# Design review: an antibody Fv against a RelE/ParE family toxin

The target was a bacterial RelE/ParE family toxin from a type II toxin-antitoxin system.

Target sequence: MYQLHIHKDAEKAFKKAPKRIREKAFICLKHFRDNGVKDCPYSIDTLKGKFKKFKYLEAKIGKDYRIVFRINEQDIYIRYAGTHNALGTG

Starting Fv, numbered sequentially along each chain: VH: QVQLVQSGAEVAKPGTSVKLSCKASGYTFTSYAIQWVKQRPGQGLEWIGTIRPRSGNTGYAQKFQGKATLTADKSSKTVYMHLSSLASEDSAVYYCARIDPYIEGLLDYWGQGTSVTVSS VL: DIVMTQSHLSMSTSLGDPVSITCKASQDVIDSVAWYQQKPGQSPRRLIYSASSRDIGVPDRFTGSGAGTDFTFTISSVQAEDLAVYYCQQYADFTITFGGGTKLEIK

Folding the sequences together gives this model.
């Protein structure tokens, strides 16, 4: 079991997202809490540059929607969420 | 309401050790890491290390490896810091602080501080 | 280790004037910088997180800006109760390092 820590920026992004995206985000976050990233139904990728250096990962929960997070032991820190263009993940 | 109450002032001789305590209340003790911070008189803040009470896992700044040891007692909701081989540079106020529930690495509630004086 | 440098140990200002305190990180920390206020005889209090976000209950005169390596903390109109030491802090790599502090004095 993992503990989720959701940054206020990510919470704001989820509240602004379409209902369909919020439902997918919930599925992703529930999976993270129960299993971590193992067998996640969404693609999990490493980011590049400074984000990789600080061990950030991204979950692709829609065509254009991303959750950016990192893991320290059994703590998962959700830092950013939003569309690919809004986050600038290229 | 969240509180961190620290143990009282310590006076110790060089070469001895001291164990400081930080008792938490008003929140789920095992859900948040506790950080320790040193401040020598008239000087700045130095991070000592962190402890996760759920697992007992610790991390230390390199300067304090071998000097400080952090432990937690879940039943009393208390974190302890043991300082070994005390020297004059260990004379300081020591704070415990709780990690922010939403923002990794930030400190939202601080204890009142414990003064340690090492005198020859 | 990521080193946080506050180049001024102290700054003197007048009531009502603006003041800016700078902090430089030894490497890119994105926006993972916080600012703490420590009044005489008190524990530190967090004012700013994520470089520019004010904590709950922090007056509007306190602002933060910057990203990457260069960060600024500004008080737009200094009040008497702002007499304190101000510390920047990084939290980018799961370690914590503080700047050396900048003491604000009011003349």
């Amino acid at each position: 079991m993992y503990q989720l820590h959701i940054h206020k920026d990510a919470e704001k992004a989820f509240k602004k997202a379409p209902k369909r995206i919020r439902e997918k985000a919930f599925i992703c976050l529930k999976h993270f809490r129960d299993n971590g990233v193992k067998d996640c139904p969404y693609s999990i990728d490493t980011l590049k540059g400074k984000f990789k250096k600080f061990k950030y990962l991204e979950a692709k929960i829609g065509k254009d929607y991303r959750i950016v997070f990192r893991i320290n032991e059994q703590d998962i820190y959700i830092r950013y969420a939003g569309t690919h263009n809004a986050l600038g993940t290229g | 309401q969240v509180q961190l109450v620290q143990s009282g002032a310590e006076v110790a001789k060089p070469g001895t050790s001291v164990k400081l305590s930080c008792k938490a209340s008003g929140y789920t003790f095992t859900s948040y890491a506790i950080q320790w911070v040193k401040q020598r008189p008239g000087q700045g803040l130095e991070w000592i290390g962190t402890i996760r009470p759920r697992s007992g896992n610790t991390g230390y700044a390199q300067k304090f490896q071998g000097k400080a040891t952090l432990t937690a007692d879940k039943s009393s909701k208390t974190v302890y810091m043991h300082l070994s081989s005390l020297a004059s540079e260990d004379s300081a106020v020591y704070y415990c602080a709780r990690i922010d529930p939403y923002i990794e690495g930030l400190l939202d509630y601080w204890g009142q501080g414990t003064s340690v004086t090492v005198s020859s | 280790d990521i080193v946080m440098t506050q180049s001024h140990l102290s700054m003197s200002t007048s009531l009502g004037d603006p003041v800016s305190i700078t902090c430089k990180a030894s490497q890119d920390v994105i926006d993972s910088v916080a600012w703490y206020q420590q009044k005489p005889g008190q524990s530190p209090r967090r004012l700013i997180y994520s470089a520019s976000s004010r904590d709950i209950g922090v007056p509007d005169r306190f602002t933060g800006s910057g990203a990457g390596t260069d960060f600024t903390f500004t008080i737009s109109s200094v009040q008497a109760e702002d007499l304190a030491v101000y510390y920047c802090q990084q939290y980018a790599d799961f370690t914590i390092t503080f700047g050396g502090g900048t003491k604000l004095e009011i003349k």

All structures and outcomes described here were computed, and none came from measurement.

## Trial 1: Heavy S31Y

Heavy S31Y, in CDR-H1, left predicted binding about the same. Serine had only grazed target Gln3, whereas tyrosine rested against it. The added contact brought no evident benefit, and the starting design remained the parent sequence.

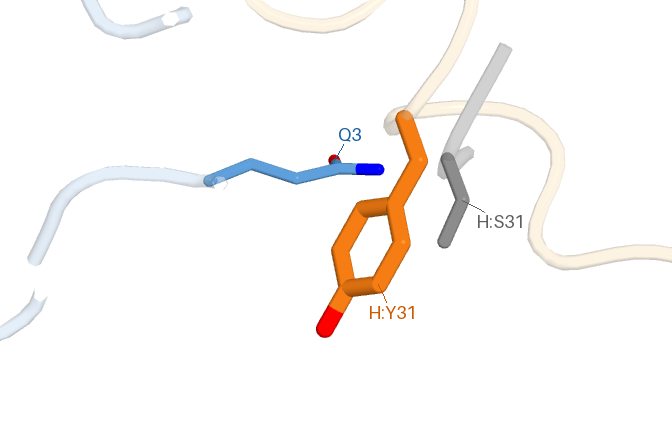
Heavy S31Y beside target Gln3, with the old side chain in gray, the new one in orange and the target in blue. The close-ups each come from a single predicted structure, whose polar contacts are dashed; the description keeps to bonds found in a majority of the models.

## Trial 2: Light Y49E

With the framework mutation light Y49E, computed binding went up. Tyrosine had made only marginal contact with target His7 and Lys8. Glutamate formed a hydrogen bond to His7 and a salt bridge to Lys8, while light Ser53 gained a hydrogen bond to the same lysine. A carboxylate probably suited this polar, basic patch better than an aromatic ring. The variant became the parent sequence.

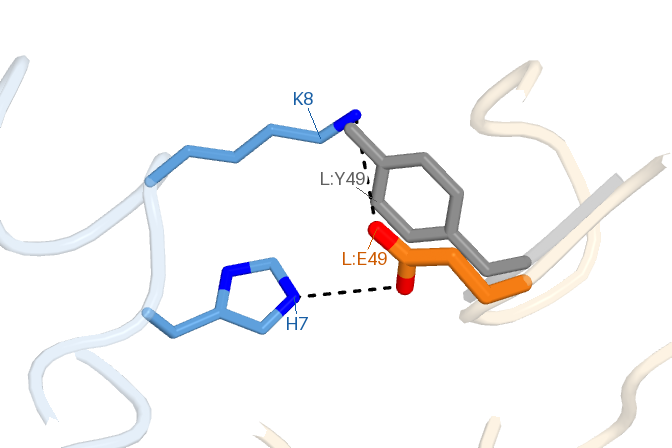
Light Y49E with target His7 and Lys8.

## Trial 3: Heavy S31N and S55I, light Q27L and A92I

Combining heavy S31N and S55I with light Q27L and A92I was predicted to weaken binding, and the set was dropped. Hydrophobic replacements removed the hydrogen bonds from heavy Ser55 to target Glu73 and from light Gln27 to target Lys53. Heavy Arg52 and Asn57 also lost some of their contact with the target's Asn72–Glu73 segment.

Heavy Asn31 made no lasting contact, while light Ile92 preserved alanine's interactions with target Phe54 and Arg70. The lost polar contacts offered a plausible explanation, although no mutation was tested alone.

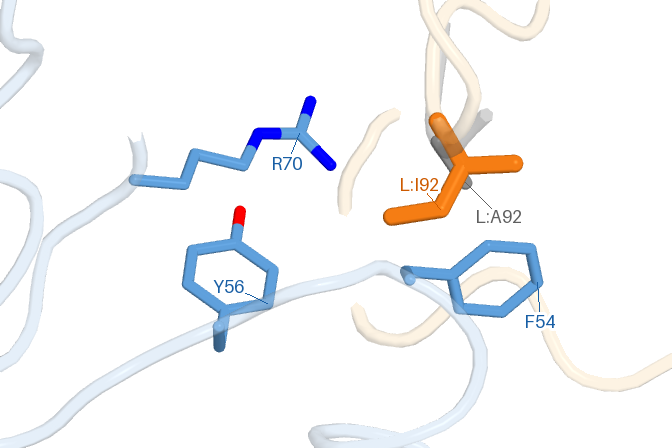
Light A92I with target Phe54, Tyr56 and Arg70.

## Trial 4: Heavy P101L

Heavy P101L, in CDR-H3, ranked about level with the parent sequence and was not kept. Both residues hydrogen-bonded to target His5 through the backbone, which may explain the tolerance for a different side chain. Light Ser53 lost its hydrogen bond to target Lys8 at no apparent net cost.

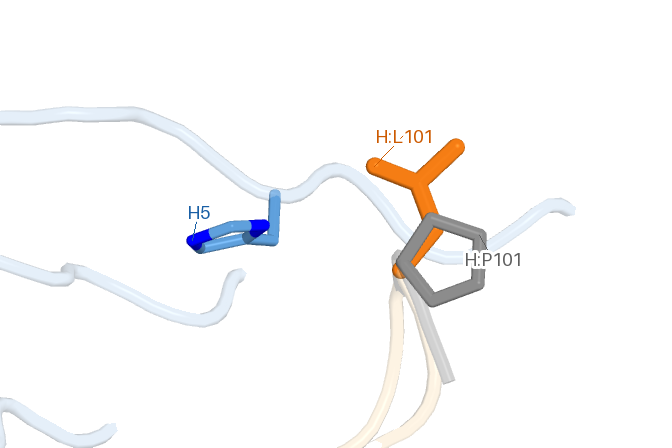
Heavy P101L next to target His5.

## Trial 5: Light F94E

Predicted binding was far weaker after light F94E in CDR-L3, so the parent sequence stood. Phenylalanine had lain against target Arg70 and Asn72. The variant could not be placed reliably on the target, leaving its contacts unknown. The ring's broad surface may have mattered more here than a charge complementary to the arginine.

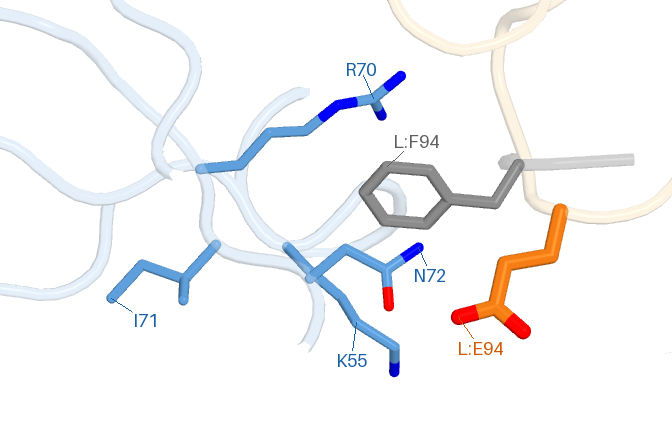
Light F94E laid onto the earlier design's pose, with target Lys55, Arg70, Ile71 and Asn72.

## Trial 6: Heavy N57F, light D31A, S32F and D93E

Heavy N57F together with light D31A, S32F and D93E ranked far worse and was discarded. In the parent sequence, heavy Asn57 hydrogen-bonded to target Glu73, and light Asp31 made a salt bridge to target Arg79 and a hydrogen bond to Tyr80. Light Ser32 skimmed target Tyr56, and light Asp93 leaned on target Phe54.

No dependable model of the new complex emerged. Removing polar partners and adding bulky rings could both have hurt, but their effects could not be separated.

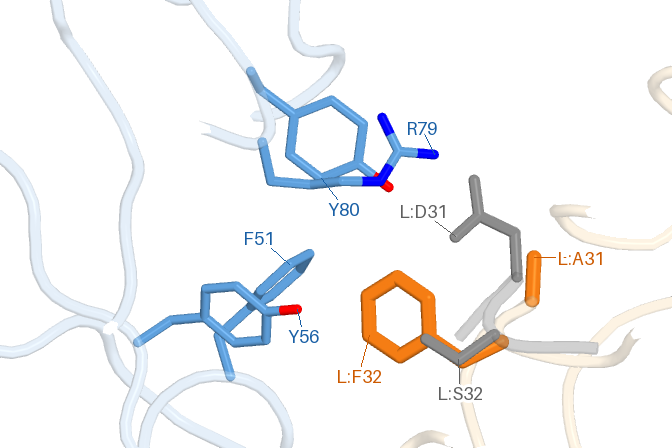
Light S32F and D31A with target Phe51, Tyr56, Arg79 and Tyr80.

## Trial 7: Light S50R

Computed binding went down with light S50R in CDR-L2. Serine's hydrogen bond to target His7 gave way to a salt bridge with Asp9 and contact with Arg79 and Tyr80, and light Ser32 gained a hydrogen bond to target Arg79. However, the new arginine also put positive charge close to Arg79. That repulsion and the lost histidine bond probably outweighed the gains, and serine was retained.

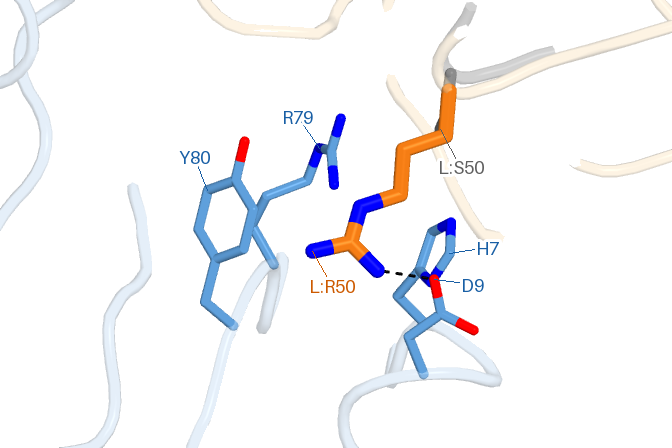
Light S50R among target His7, Asp9, Arg79 and Tyr80.

## Trial 8: Light I30F

Light I30F, in CDR-L1, was predicted to weaken binding greatly and was rejected. Isoleucine had nestled against target Lys50, Phe51 and Phe54. The variant's position on the target was too uncertain to show new contacts. Since both side chains are hydrophobic, the ring's size or shape was the likelier problem.

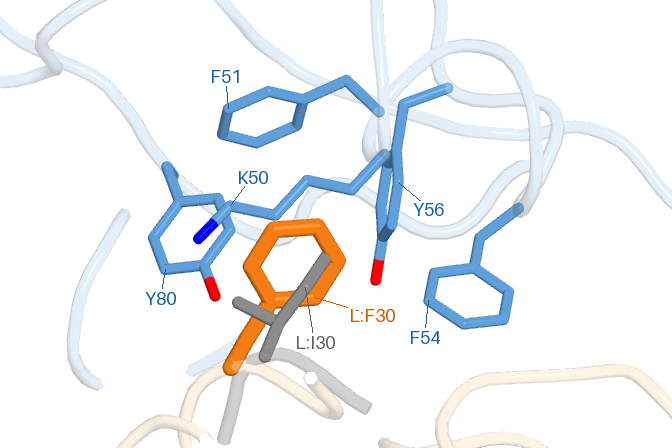
Light I30F with target Lys50, Phe51, Phe54, Tyr56 and Tyr80.

## Trial 9: Heavy Y102R and E104Y, light D31H and A92S

A variant carrying heavy Y102R and E104Y plus light D31H and A92S ranked far worse, leaving the parent sequence unchanged. Heavy Tyr102 had made only glancing contacts, but heavy Glu104 had hydrogen-bonded to target Asn72 and rested against Tyr77. Light Asp31 had engaged target Arg79 and Tyr80, and light Ala92 had met target Phe54 and Arg70.

The new complex could not be modelled with confidence. Replacing two well-connected acidic residues was one possible cause.

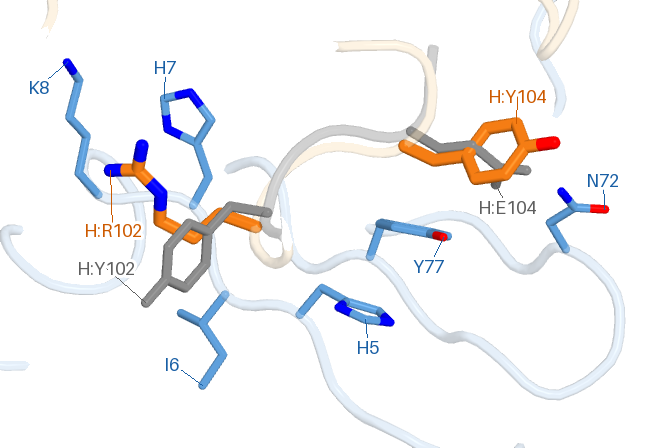
Heavy E104Y and Y102R with target His5, Ile6, His7, Lys8, Asn72 and Tyr77.

## Trial 10: Heavy Y32S

Heavy S31's neighbour in CDR-H1 was changed by heavy Y32S, and computed binding scarcely moved. Tyrosine had brushed target Gln3 and His5, and serine made no persistent contact, suggesting that the ring contributed little. The mutation was not carried forward.

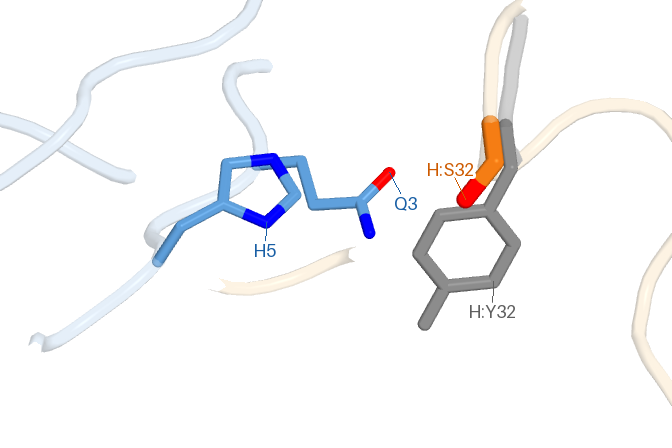
Heavy Y32S near target Gln3 and His5.

## Trial 11: Heavy P101L, Y102S and I103T, light S32E

Predicted binding was far stronger with heavy P101L, Y102S and I103T plus light S32E, and all four entered the parent sequence. Where light Ser32 had hardly reached target Tyr56, glutamate formed salt bridges to target Arg70 and Arg79 and hydrogen bonds to Tyr56 and Tyr80.

In CDR-H3, heavy Leu101 lay against target His5 in place of the earlier backbone hydrogen bond. Heavy Ser102 took over the contact with target His7 from heavy position 103, whose new threonine only grazed target Arg70 and Tyr77. Light Asp31 came near the like-charged target Asp9.

The network around light Glu32 was the most plausible source of the gain, but that mutation was not isolated. Only heavy P101L had been tried alone, with little effect.

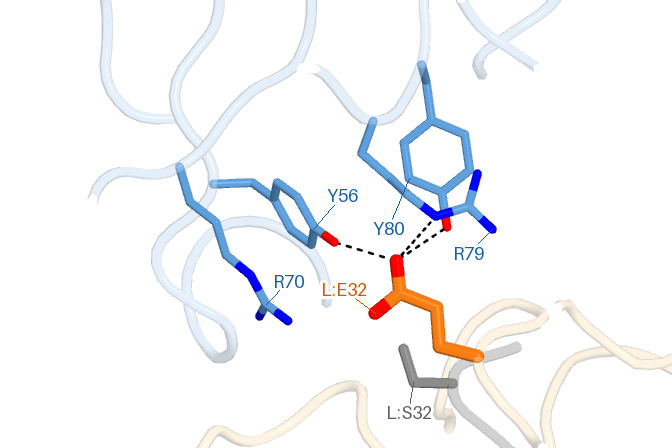
Light S32E with target Tyr56, Arg70, Arg79 and Tyr80.

## Trial 12: Heavy R54N, light D28Q, S50D and A92I

Heavy R54N with light D28Q, S50D and A92I sent computed binding sharply down, and none was kept. Salt bridges disappeared between heavy Arg54 and target Asp75 and between light Asp28 and target Lys50. Light Ile92 lacked the backbone hydrogen bond to target Arg70, and light Ile2, Gln27 and Ile30 lost contacts along the target's Lys50–Phe54 stretch.

Light Asp50 did gain a salt bridge to target Arg79, and light Gln28 met target Phe54, but the gains apparently could not offset such widespread losses.

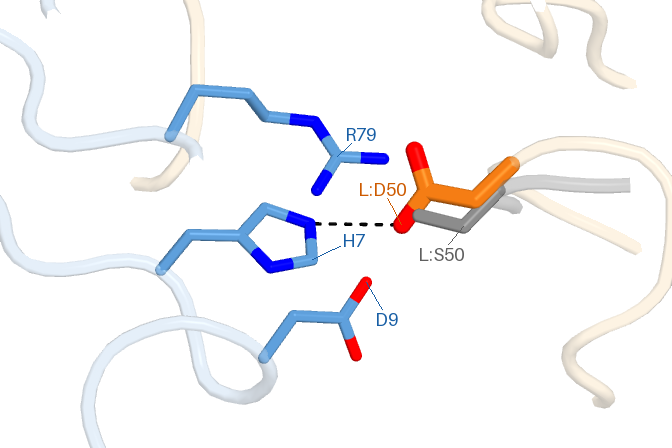
Light S50D with target His7, Asp9 and Arg79.

## Trial 13: Heavy T103F and E104T, light I30M and D31S

The combination of heavy T103F and E104T with light I30M and D31S ranked far worse and was set aside. Light Ser31 lost aspartate's bonds to target Arg79 and Tyr80, and light Glu32 parted from target Tyr56. Heavy Thr104 hydrogen-bonded to target Arg70 instead of Asn72 and Tyr77.

Heavy Phe103 lay against target His7, and light Met30 against target Lys50, Phe51 and Phe54. These contacts seemed a poor exchange for the polar network, although no single mutation could be blamed.

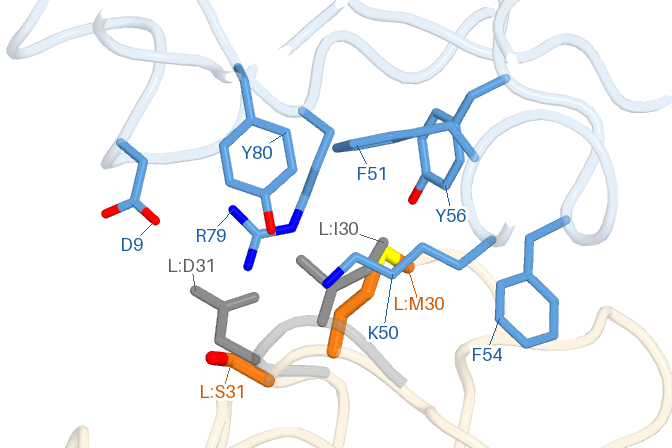
Light I30M and D31S with target Asp9, Lys50, Phe51, Phe54, Tyr56, Arg79 and Tyr80.

## Trial 14: Light D28Y

Light D28Y, in CDR-L1, made predicted binding far weaker, and aspartate stayed. Tyrosine still contacted target Lys50 but could not form the salt bridge. Light Ile2 and Ile30 lost contact with target Phe54 and Lys50, respectively, and heavy Glu104 lost its hydrogen bond to target Tyr77. The charge pair probably helped seat the surrounding interface.

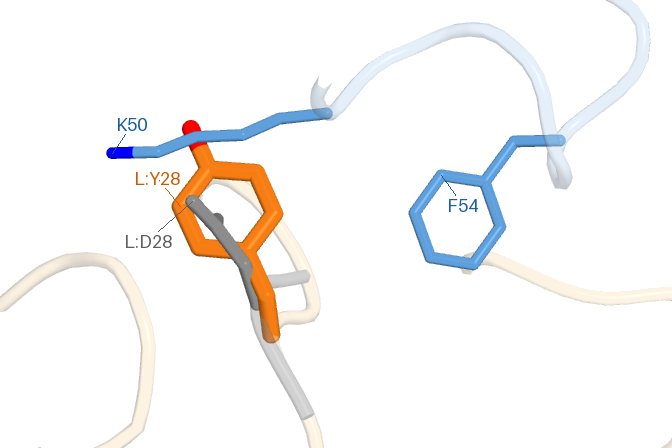
Light D28Y beside target Lys50 and Phe54.

## Trial 15: Heavy I99E

Heavy I99E, in CDR-H3, was predicted to strengthen binding and joined the parent sequence. Isoleucine had made no consistent target contact, and glutamate only just reached target Tyr77. Heavy Glu104 lost its hydrogen bond to that tyrosine, while light Tyr91 and Phe94 lost contacts with target Arg70. These changes did not explain the improvement.

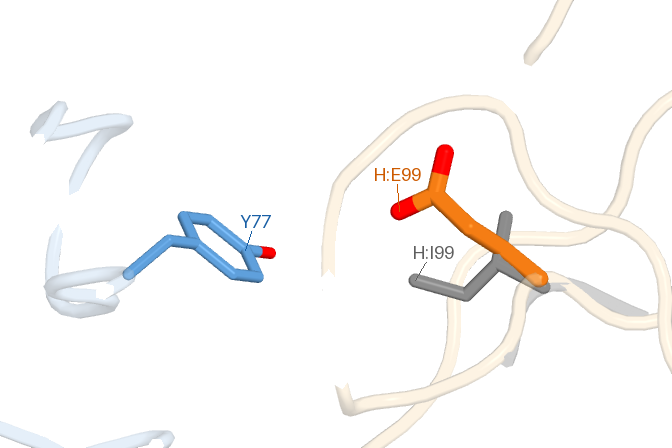
Heavy I99E near target Tyr77.

## The resulting design

The trial 15 variant was the best overall and ranked far better than the start. It carried heavy I99E, P101L, Y102S and I103T, together with light S32E and Y49E.

Final sequence: VH: QVQLVQSGAEVAKPGTSVKLSCKASGYTFTSYAIQWVKQRPGQGLEWIGTIRPRSGNTGYAQKFQGKATLTADKSSKTVYMHLSSLASEDSAVYYCAREDLSTEGLLDYWGQGTSVTVSS VL: DIVMTQSHLSMSTSLGDPVSITCKASQDVIDEVAWYQQKPGQSPRRLIESASSRDIGVPDRFTGSGAGTDFTFTISSVQAEDLAVYYCQQYADFTITFGGGTKLEIK

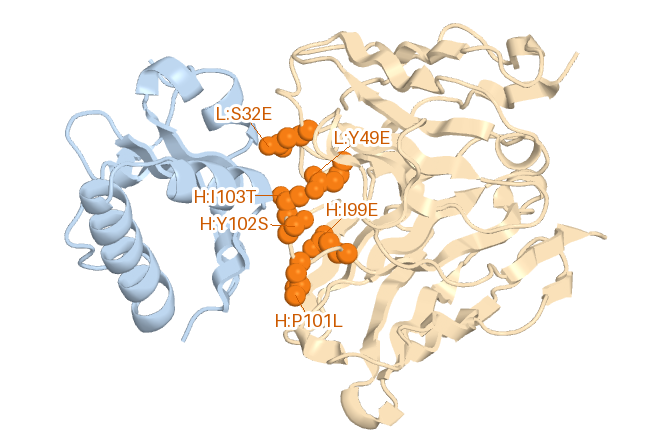
The final complex, with the target in pale blue, the binder in pale orange and side chains that differ from the start as orange spheres.

## What the predictions favored

The predictions favored acidic light-chain residues facing the target's basic ones: Asp28 opposite Lys50, Asp31 opposite Arg79, and Glu32 between Arg70 and Arg79. Light Glu49 also helped, although the final model retained its hydrogen bond to target His7 without the Lys8 salt bridge. Light Ile30 covered target Lys50 and Phe51, while light Ile2, Ala92 and Asp93 gathered around target Phe54.

The heavy chain supplied mostly polar partners. Its Arg52, Arg54, Ser55 and Asn57 engaged target Asn72, Glu73 and Asp75, and its Glu104 met target Asn72 and Tyr77. Sets that replaced residues in this group ranked worse, though none isolated their contribution. Glutamate was preferred at heavy position 99 for unclear reasons, and single mutations at heavy positions 31, 32 and 101 made little difference.

The clearest things to avoid were on the light chain: trading the Asp28 charge for a ring, enlarging Ile30 to phenylalanine, replacing Phe94 with glutamate, and putting arginine at position 50 beside target Arg79. Every set that removed light Asp31 also ranked far worse. Overall, matched charges and hydrogen bonds served predicted binding better than added bulk.